# Tuning a minibinder against orotate phosphoribosyltransferase

The target is a bacterial orotate phosphoribosyltransferase, an enzyme of pyrimidine biosynthesis.

Target sequence: MSREVRQRLLDLARAKGALKLGEFILSSGQRSHYYFDGRLLSLDPEGAYLIGKEMVAIARGVQAQAIGGPSLGADPIVGATVAVSHLEGYPLVGFLVRSEPKGHGTRRLIEGPLARGMRVLIVDDVCTTGGSLFRAINAVEAEDCIVARVAVLLDRHQGGSDNLRKQGYDVVAFMEASPDGSIRVVEA

Starting 65-residue minibinder: RRYGRIAGISKDTEAAFDAALRRLFAERGLPLDDETRERTLLRYRIDRELFPDDPDLKIYVRLPQ

Predicted structure:
Amino acid sequence: MSREVRQRLLDLARAKGALKLGEFILSSGQRSHYYFDGRLLSLDPEGAYLIGKEMVAIARGVQAQAIGGPSLGADPIVGATVAVSHLEGYPLVGFLVRSEPKGHGTRRLIEGPLARGMRVLIVDDVCTTGGSLFRAINAVEAEDCIVARVAVLLDRHQGGSDNLRKQGYDVVAFMEASPDGSIRVVEA
Amino acid sequence: RRYGRIAGISKDTEAAFDAALRRLFAERGLPLDDETRERTLLRYRIDRELFPDDPDLKIYVRLPQ
Repeated sequence: MSREVRQRLLDLARAKGALKLGEFILSSGQRSHYYFDGRLLSLDPEGAYLIGKEMVAIARGVQAQAIGGPSLGADPIVGATVAVSHLEGYPLVGFLVRSEPKGHGTRRLIEGPLARGMRVLIVDDVCTTGGSLFRAINAVEAEDCIVARVAVLLDRHQGGSDNLRKQGYDVVAFMEASPDGSIRVVEA
Repeated sequence: RRYGRIAGISKDTEAAFDAALRRLFAERGLPLDDETRERTLLRYRIDRELFPDDPDLKIYVRLPQ
């Protein structure tokens, strides 16, 4: 994956307001030197296309058959990637993982054409503590799937990616937060 | 089936979970190596921390082929 594409995504995130620097109070009540709304990038026409191309490349590199992740942050990424996968001749089916189970009599969290036993790429816009990512992983492993890789737009380095790696999951990020609060492209 | 399932972990101690993990492998006639055991115990701690109020927590452990 090209450093130039990751840098373009970072530049686009700034230009489209997906990434803002300053003083913010997050919904958790915590203070931050930046604000990131990944959907302003993943629902931008250029952003969606670049993310989709990069996610197909990641999926192909690990022989994934499906792409999915926790709603709502993953949903635009999944949609863009499945569309690009058709154009590139590496077909991926998509799925979404609900935060709450649907319906009576079932505990199914998964929406979409995920089949039991598939190799899957798990995606999200941001990794913080890893809660939503681990929920998505638990859901696909309940379906006998193999998590081939985890990919996020931004790793905030708040413990989630470390825990995922300790569990043997390969985690890639396009961008990451540095200890000083700056955001940078992840080197290949 | 690639995974064995251990349910009821939100009510268990770690010692009870470890015993359930050993039973899961023993019932299937499968060896439980130290790396798998230690990784699975760590997964238990992570899930208990991330989902402290989820009464339906389960852990899926990769079985040897």

The site spans two target helices, one bearing F134, R135, N138 and E141, the other K166 and Q167, plus loops that include R116, D144 and I146. Every structure and binding outcome here comes from computation, with nothing measured.

Each mutant is built on and compared with the baseline, the best design so far. Swaps always refer to the binder, and target residues are marked as such.

## 1. R2H/I46H

R2 forms a salt bridge with target D144, while I46, in the binder's second helix, rests against target F134, N163 and Q167. The pair is predicted to impair binding severely. No reliable pose emerges, perhaps because histidine replaces neither arginine's reach nor isoleucine's nonpolar surface.

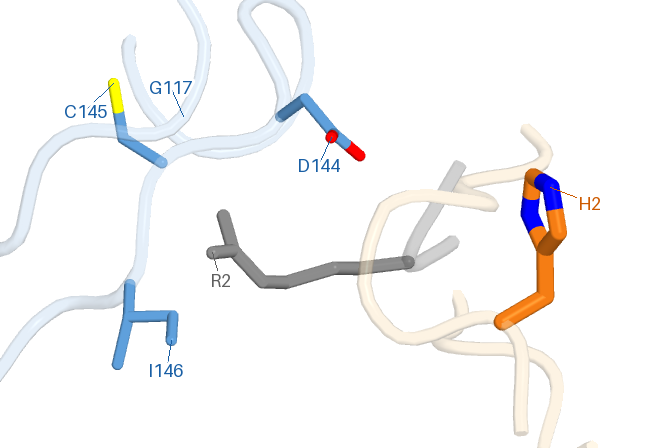
R2H beside target G117, D144 and I146, with the old side chain gray, the new one orange and target residues blue. Dashes in these pictures mark polar contacts in a single prediction; the discussion ignores those that don't recur across predictions.

## 2. R2Y/L42K

R2 also hydrogen-bonds to the target backbone at G117 and D144, and L42 lies against target K166. This mutant is a far poorer predicted binder. Its placement is uncertain, though lysine beside target K166 could cause repulsion.

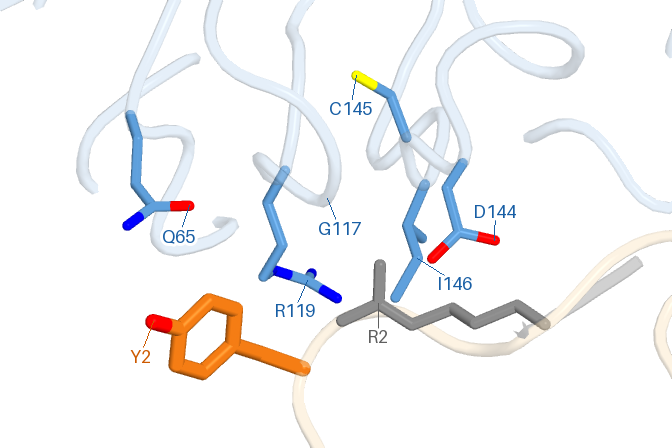
R2Y near target G117, R119, D144 and I146.

## 3. Y3N/L50E

Y3, on the first strand, hydrogen-bonds to the backbone of target C145. L50, on the second helix, covers target T129, G131 and F134. The calculation strongly disfavors the swaps and finds no dependable pose. Asparagine may fall short of the backbone partner, and glutamate would put charge on an uncharged patch.

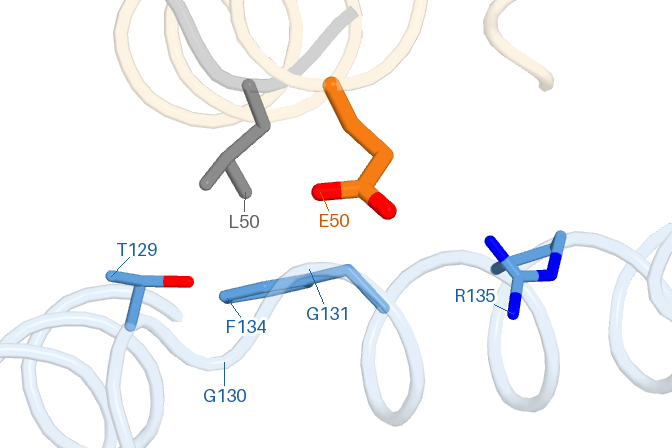
L50E with target T129, G131 and F134.

## 4. R1K/R43V

R1 only grazes target D144, whereas R43, on the second helix, pairs with target E141 and hydrogen-bonds to target N138 and Y169. Expected affinity drops sharply. The binder docks differently, with V43 against target L21, G22, E23 and H33, and K1 lacking a consistent partner. Losing arginine's polar network plausibly undermines the original pose.

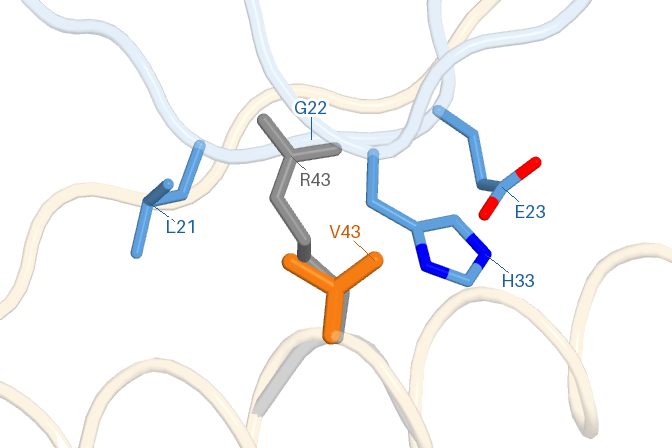
R43V with target L21, G22, E23 and H33.

## 5. L50F/F51E

L50 and the loop residue F51 both touch target G131 and F134, and F51 also meets target R135. The modelled interface deteriorates badly, leaving no trustworthy pose. A ring at position 50 apparently cannot make up for a carboxylate replacing the ring at 51.

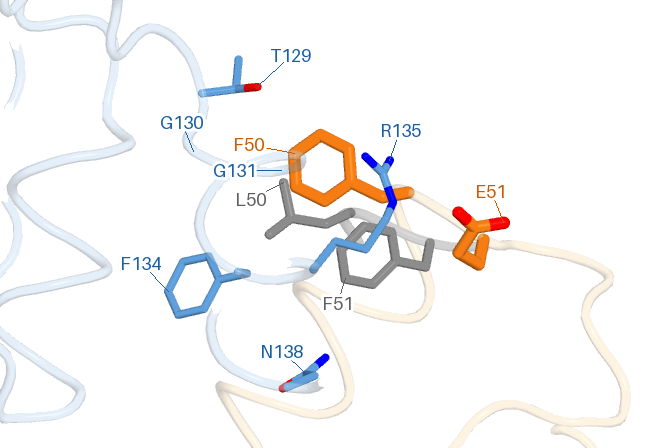
L50F/F51E around target G131, F134 and R135.

## 6. D12L/L42A

D12 sits in a loop with no lasting target contact, and L42 leans on target K166. The swaps are predicted to improve binding, and both enter the baseline. L12 still has no regular partner, A42 just brushes target Q167, and R43 loses its salt bridge to target E141. These contacts do not explain the gain, and neither swap can be credited alone.

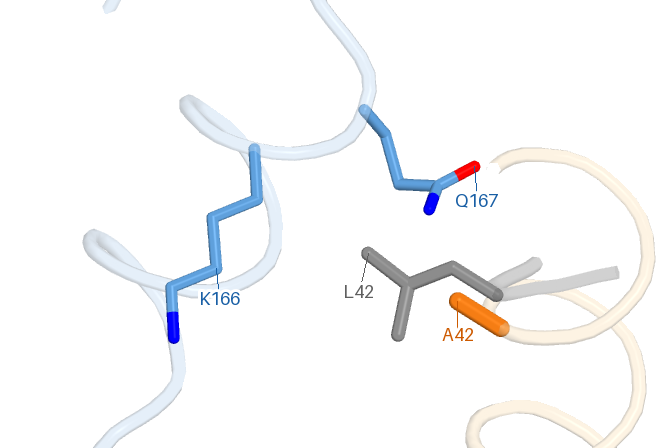
L42A beside target K166 and Q167.

## 7. R2G/D54H

R2 lies along target D144 and I146, while the loop residue D54 skims target R135. Against the new baseline, this is a much poorer predicted binder, with no settled pose. Glycine removes the side-chain packing and may loosen the binder's N-terminus.

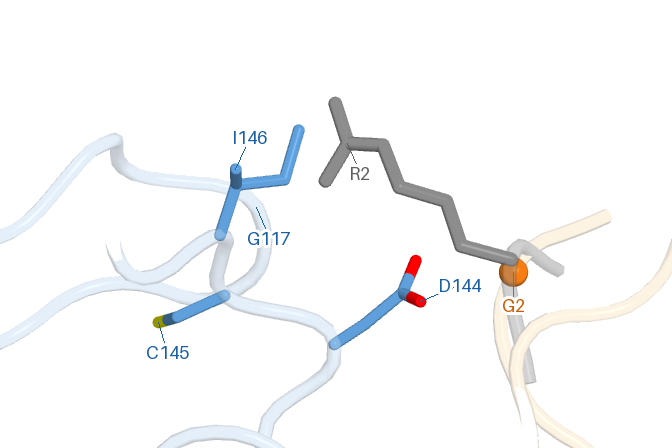
R2G near target G117, D144 and I146.

## 8. R43V/F51L

R43 hydrogen-bonds to target N138 and Y169, and both it and F51 touch target F134. The change is expected to reduce affinity greatly. The model cannot place the binder reliably, but valine lacks arginine's hydrogen-bonding groups, and leucine probably covers less surface than phenylalanine.

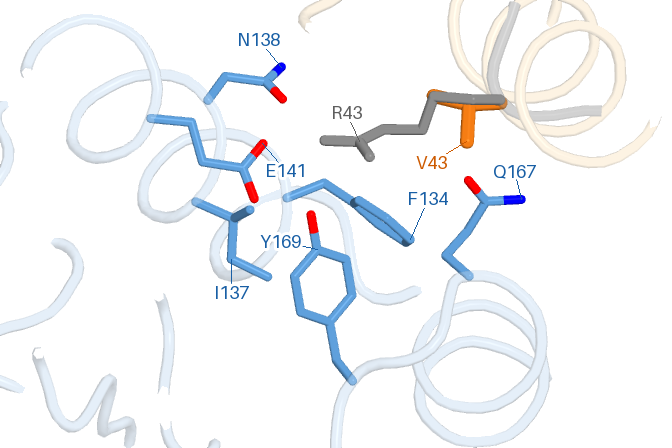
R43V among target F134, N138, E141 and Y169.

## 9. R1N/R2Y

R1 sits near the like-charged target R116, and R2 bonds to the target backbone at G117 and D144. The mutant is disfavored by the calculation. N1 makes only glancing contact, while Y2 keeps its main-chain hydrogen bond to target D144 and its packing against target D144 and I146. Losing arginine's side-chain bonds may outweigh gains elsewhere, including R43's restored salt bridge.

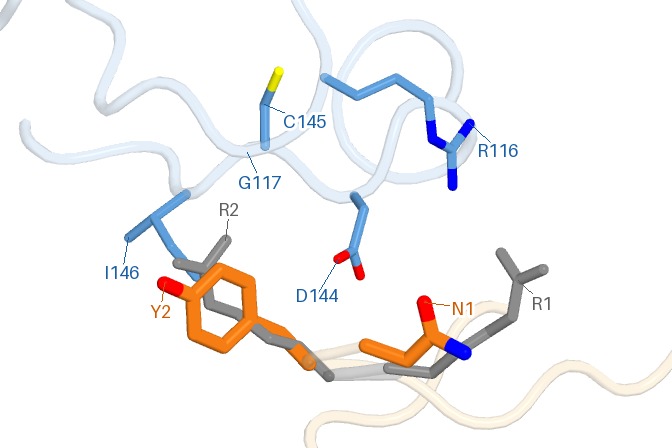
R1N/R2Y with target R116, D144 and I146.

## 10. I46T/F51Y

I46 and F51 both press against target F134. Predicted binding suffers heavily, and no clear pose remains. Each swap adds a hydroxyl, which may be costly to bury in this nonpolar contact.

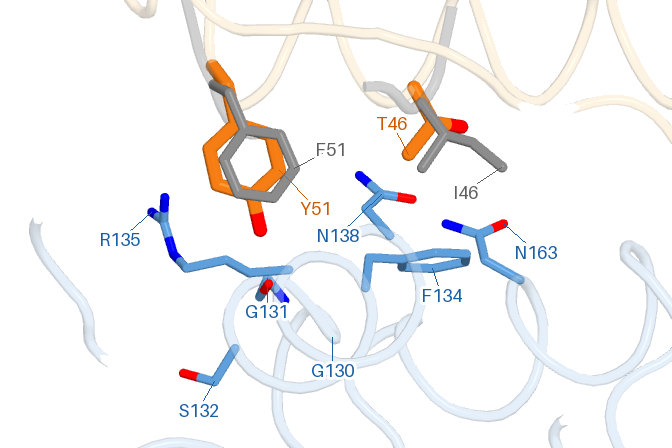
I46T/F51Y around target G131, F134, R135 and N163.

## 11. Y3F/L50I

Y3 bonds to the backbone of target C145, and L50 fits against target T129, G131 and F134. Although conservative, the swaps are strongly disfavored by the calculation. The pose is unresolved, but the missing hydroxyl, the altered branching or both could be responsible.

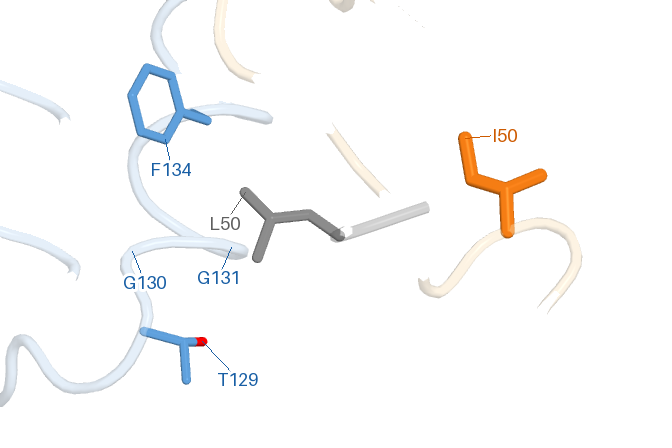
L50I beside target T129, G131 and F134.

## 12. A42L/F51T

A42 lightly touches target Q167, and F51 spans target G131, F134 and R135. The modelled interface deteriorates. L42 regains target K166, but T51 scarcely reaches target R135, and L50 loses target F134. A thinner hydrophobic cluster is a likely cause, though undoing L42A may contribute.

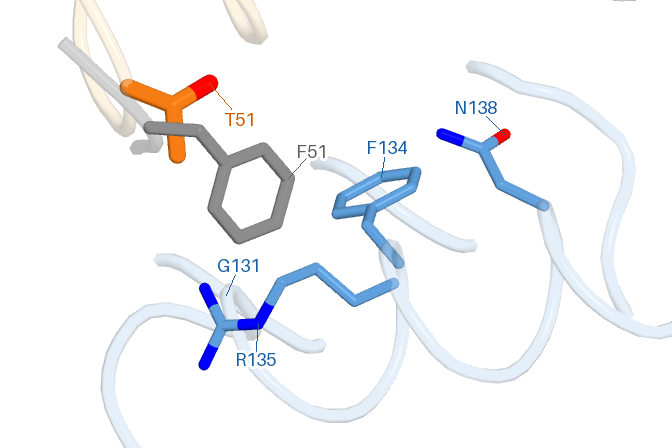
F51T with target G131, F134 and R135.

## 13. R1K/R2I

R1 neighbors target R116, while R2 engages target G117, D144 and I146. Expected affinity falls steeply. K1 retains the like-charge pairing. I2 keeps the packing and main-chain bond but loses arginine's other hydrogen bonds, and R43 recovers its salt bridge. These modest changes do not account for so large a drop.

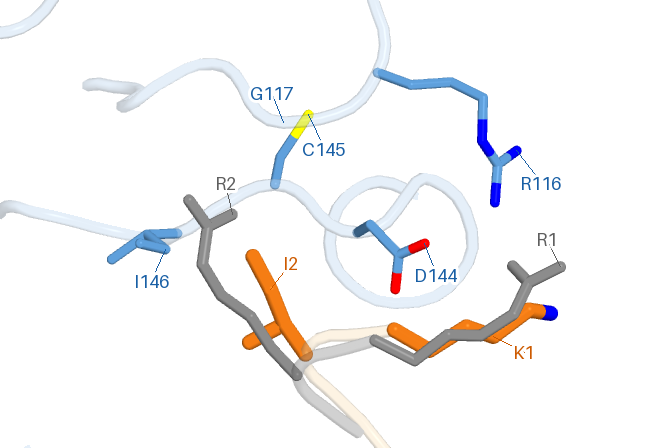
R1K/R2I near target R116, D144 and I146.

## 14. Y3N/F51Y

Y3 rests on target E141 and D144, and F51 on target G131, F134 and R135. The result is a far poorer predicted binder without a credible pose. Both swaps appeared in earlier disfavored pairs, but neither is tested alone, so either could be at fault.

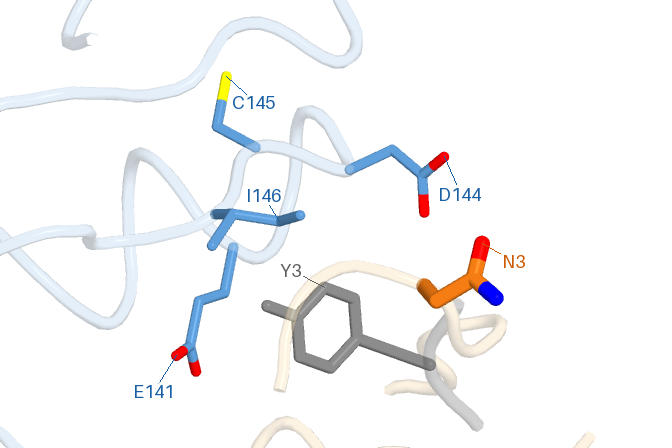
Y3N beside target E141, D144 and C145.

## 15. L50Y/F51M

L50 and F51 share the surface around target G131 and F134. These swaps are predicted to impair binding greatly, and the docking is uncertain. Tyrosine may be too bulky and methionine too flexible, suggesting that shape matters alongside hydrophobicity.

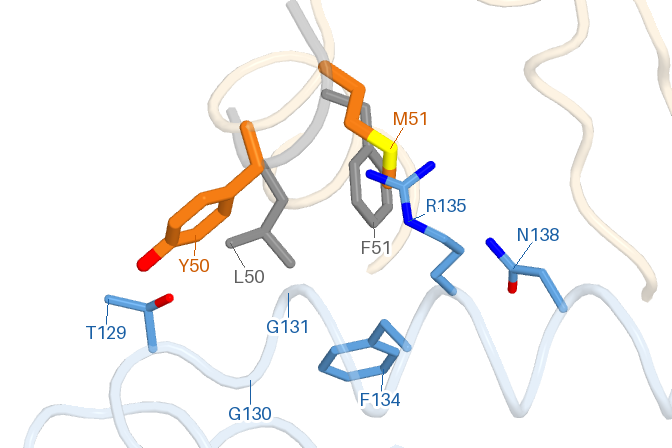
L50Y/F51M around target T129, G131, F134 and R135.

## 16. R2K/I46Y

R2 reaches the target backbone at G117 and D144, and I46 nestles among target F134, N163 and Q167. The modelled interface deteriorates sharply, with no convincing pose. Lysine keeps the charge but not arginine's bonding geometry, and tyrosine may crowd the space between the target helices.

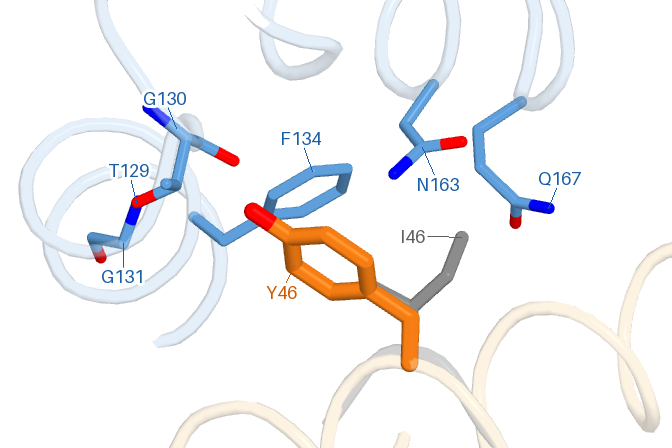
I46Y among target F134, N163 and Q167.

## 17. R2Y/D47Y

R2 contacts target G117, D144 and I146, while D47, on the second helix, hardly reaches target F134 and N138. The pair is expected to enhance affinity and joins the baseline.

Y47 lies against target F134 and N138 and hydrogen-bonds to the latter. Y2 keeps the main-chain bond and packing, and Y3 gains target I146. R43 leaves target F134 and N138, forming a salt bridge with target E141 and a hydrogen bond to target Q167. Because R2Y also occurs in two disfavored mutants, the new ring at 47 is the likelier source of the gain, though no mutant isolates it.

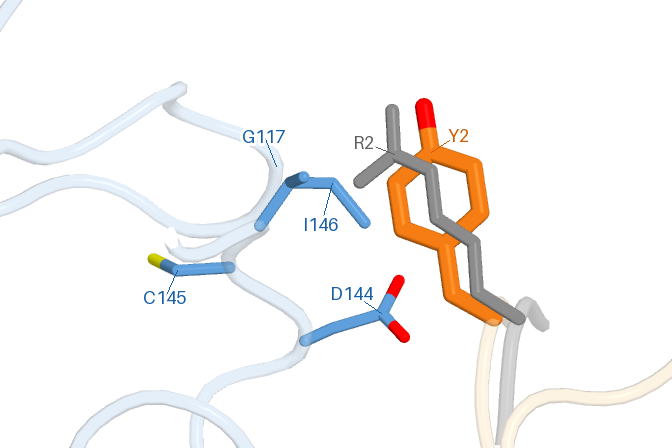
R2Y with target G117, D144 and I146.

## What the target wants

The best design is mutant 17, carrying R2Y/D12L/L42A/D47Y. It is a far better predicted binder than the start, and its interface is modelled with confidence.

Final sequence: RYYGRIAGISKLTEAAFDAALRRLFAERGLPLDDETRERTLARYRIYRELFPDDPDLKIYVRLPQ

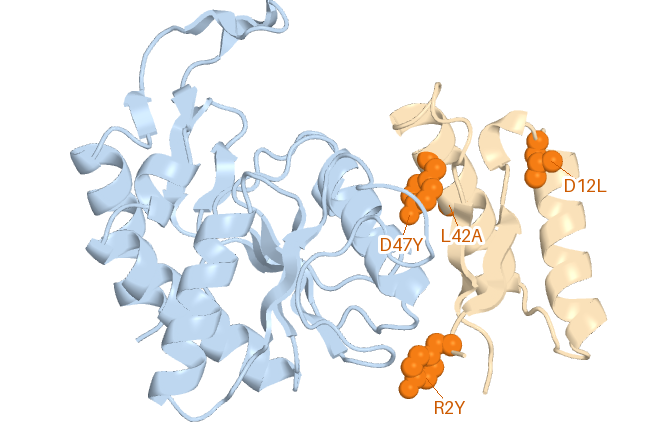
The final complex, with the target pale blue, the binder pale orange and side chains that differ from the start as orange spheres.

The predictions favor a closely fitted hydrophobic cluster around target F134: isoleucine at binder position 46, leucine at 50, phenylalanine at 51, and a tyrosine at 47 that also bonds to target N138. They also favor arginine at 43 for target E141, Q167 and Y169, and tyrosine at 3 for the backbone of target C145. Position 2 supplies a main-chain bond and packing at target D144, with arginine or, alongside Y47, tyrosine. Alanine at 42 is favored together with leucine at 12, for unclear reasons.

Because all swaps come in pairs, single-position rules remain inferences. With that caveat, the predictions argue against shortening R43, removing Y3's hydroxyl or ring, and placing polar, charged or differently shaped side chains at 46, 50 and 51.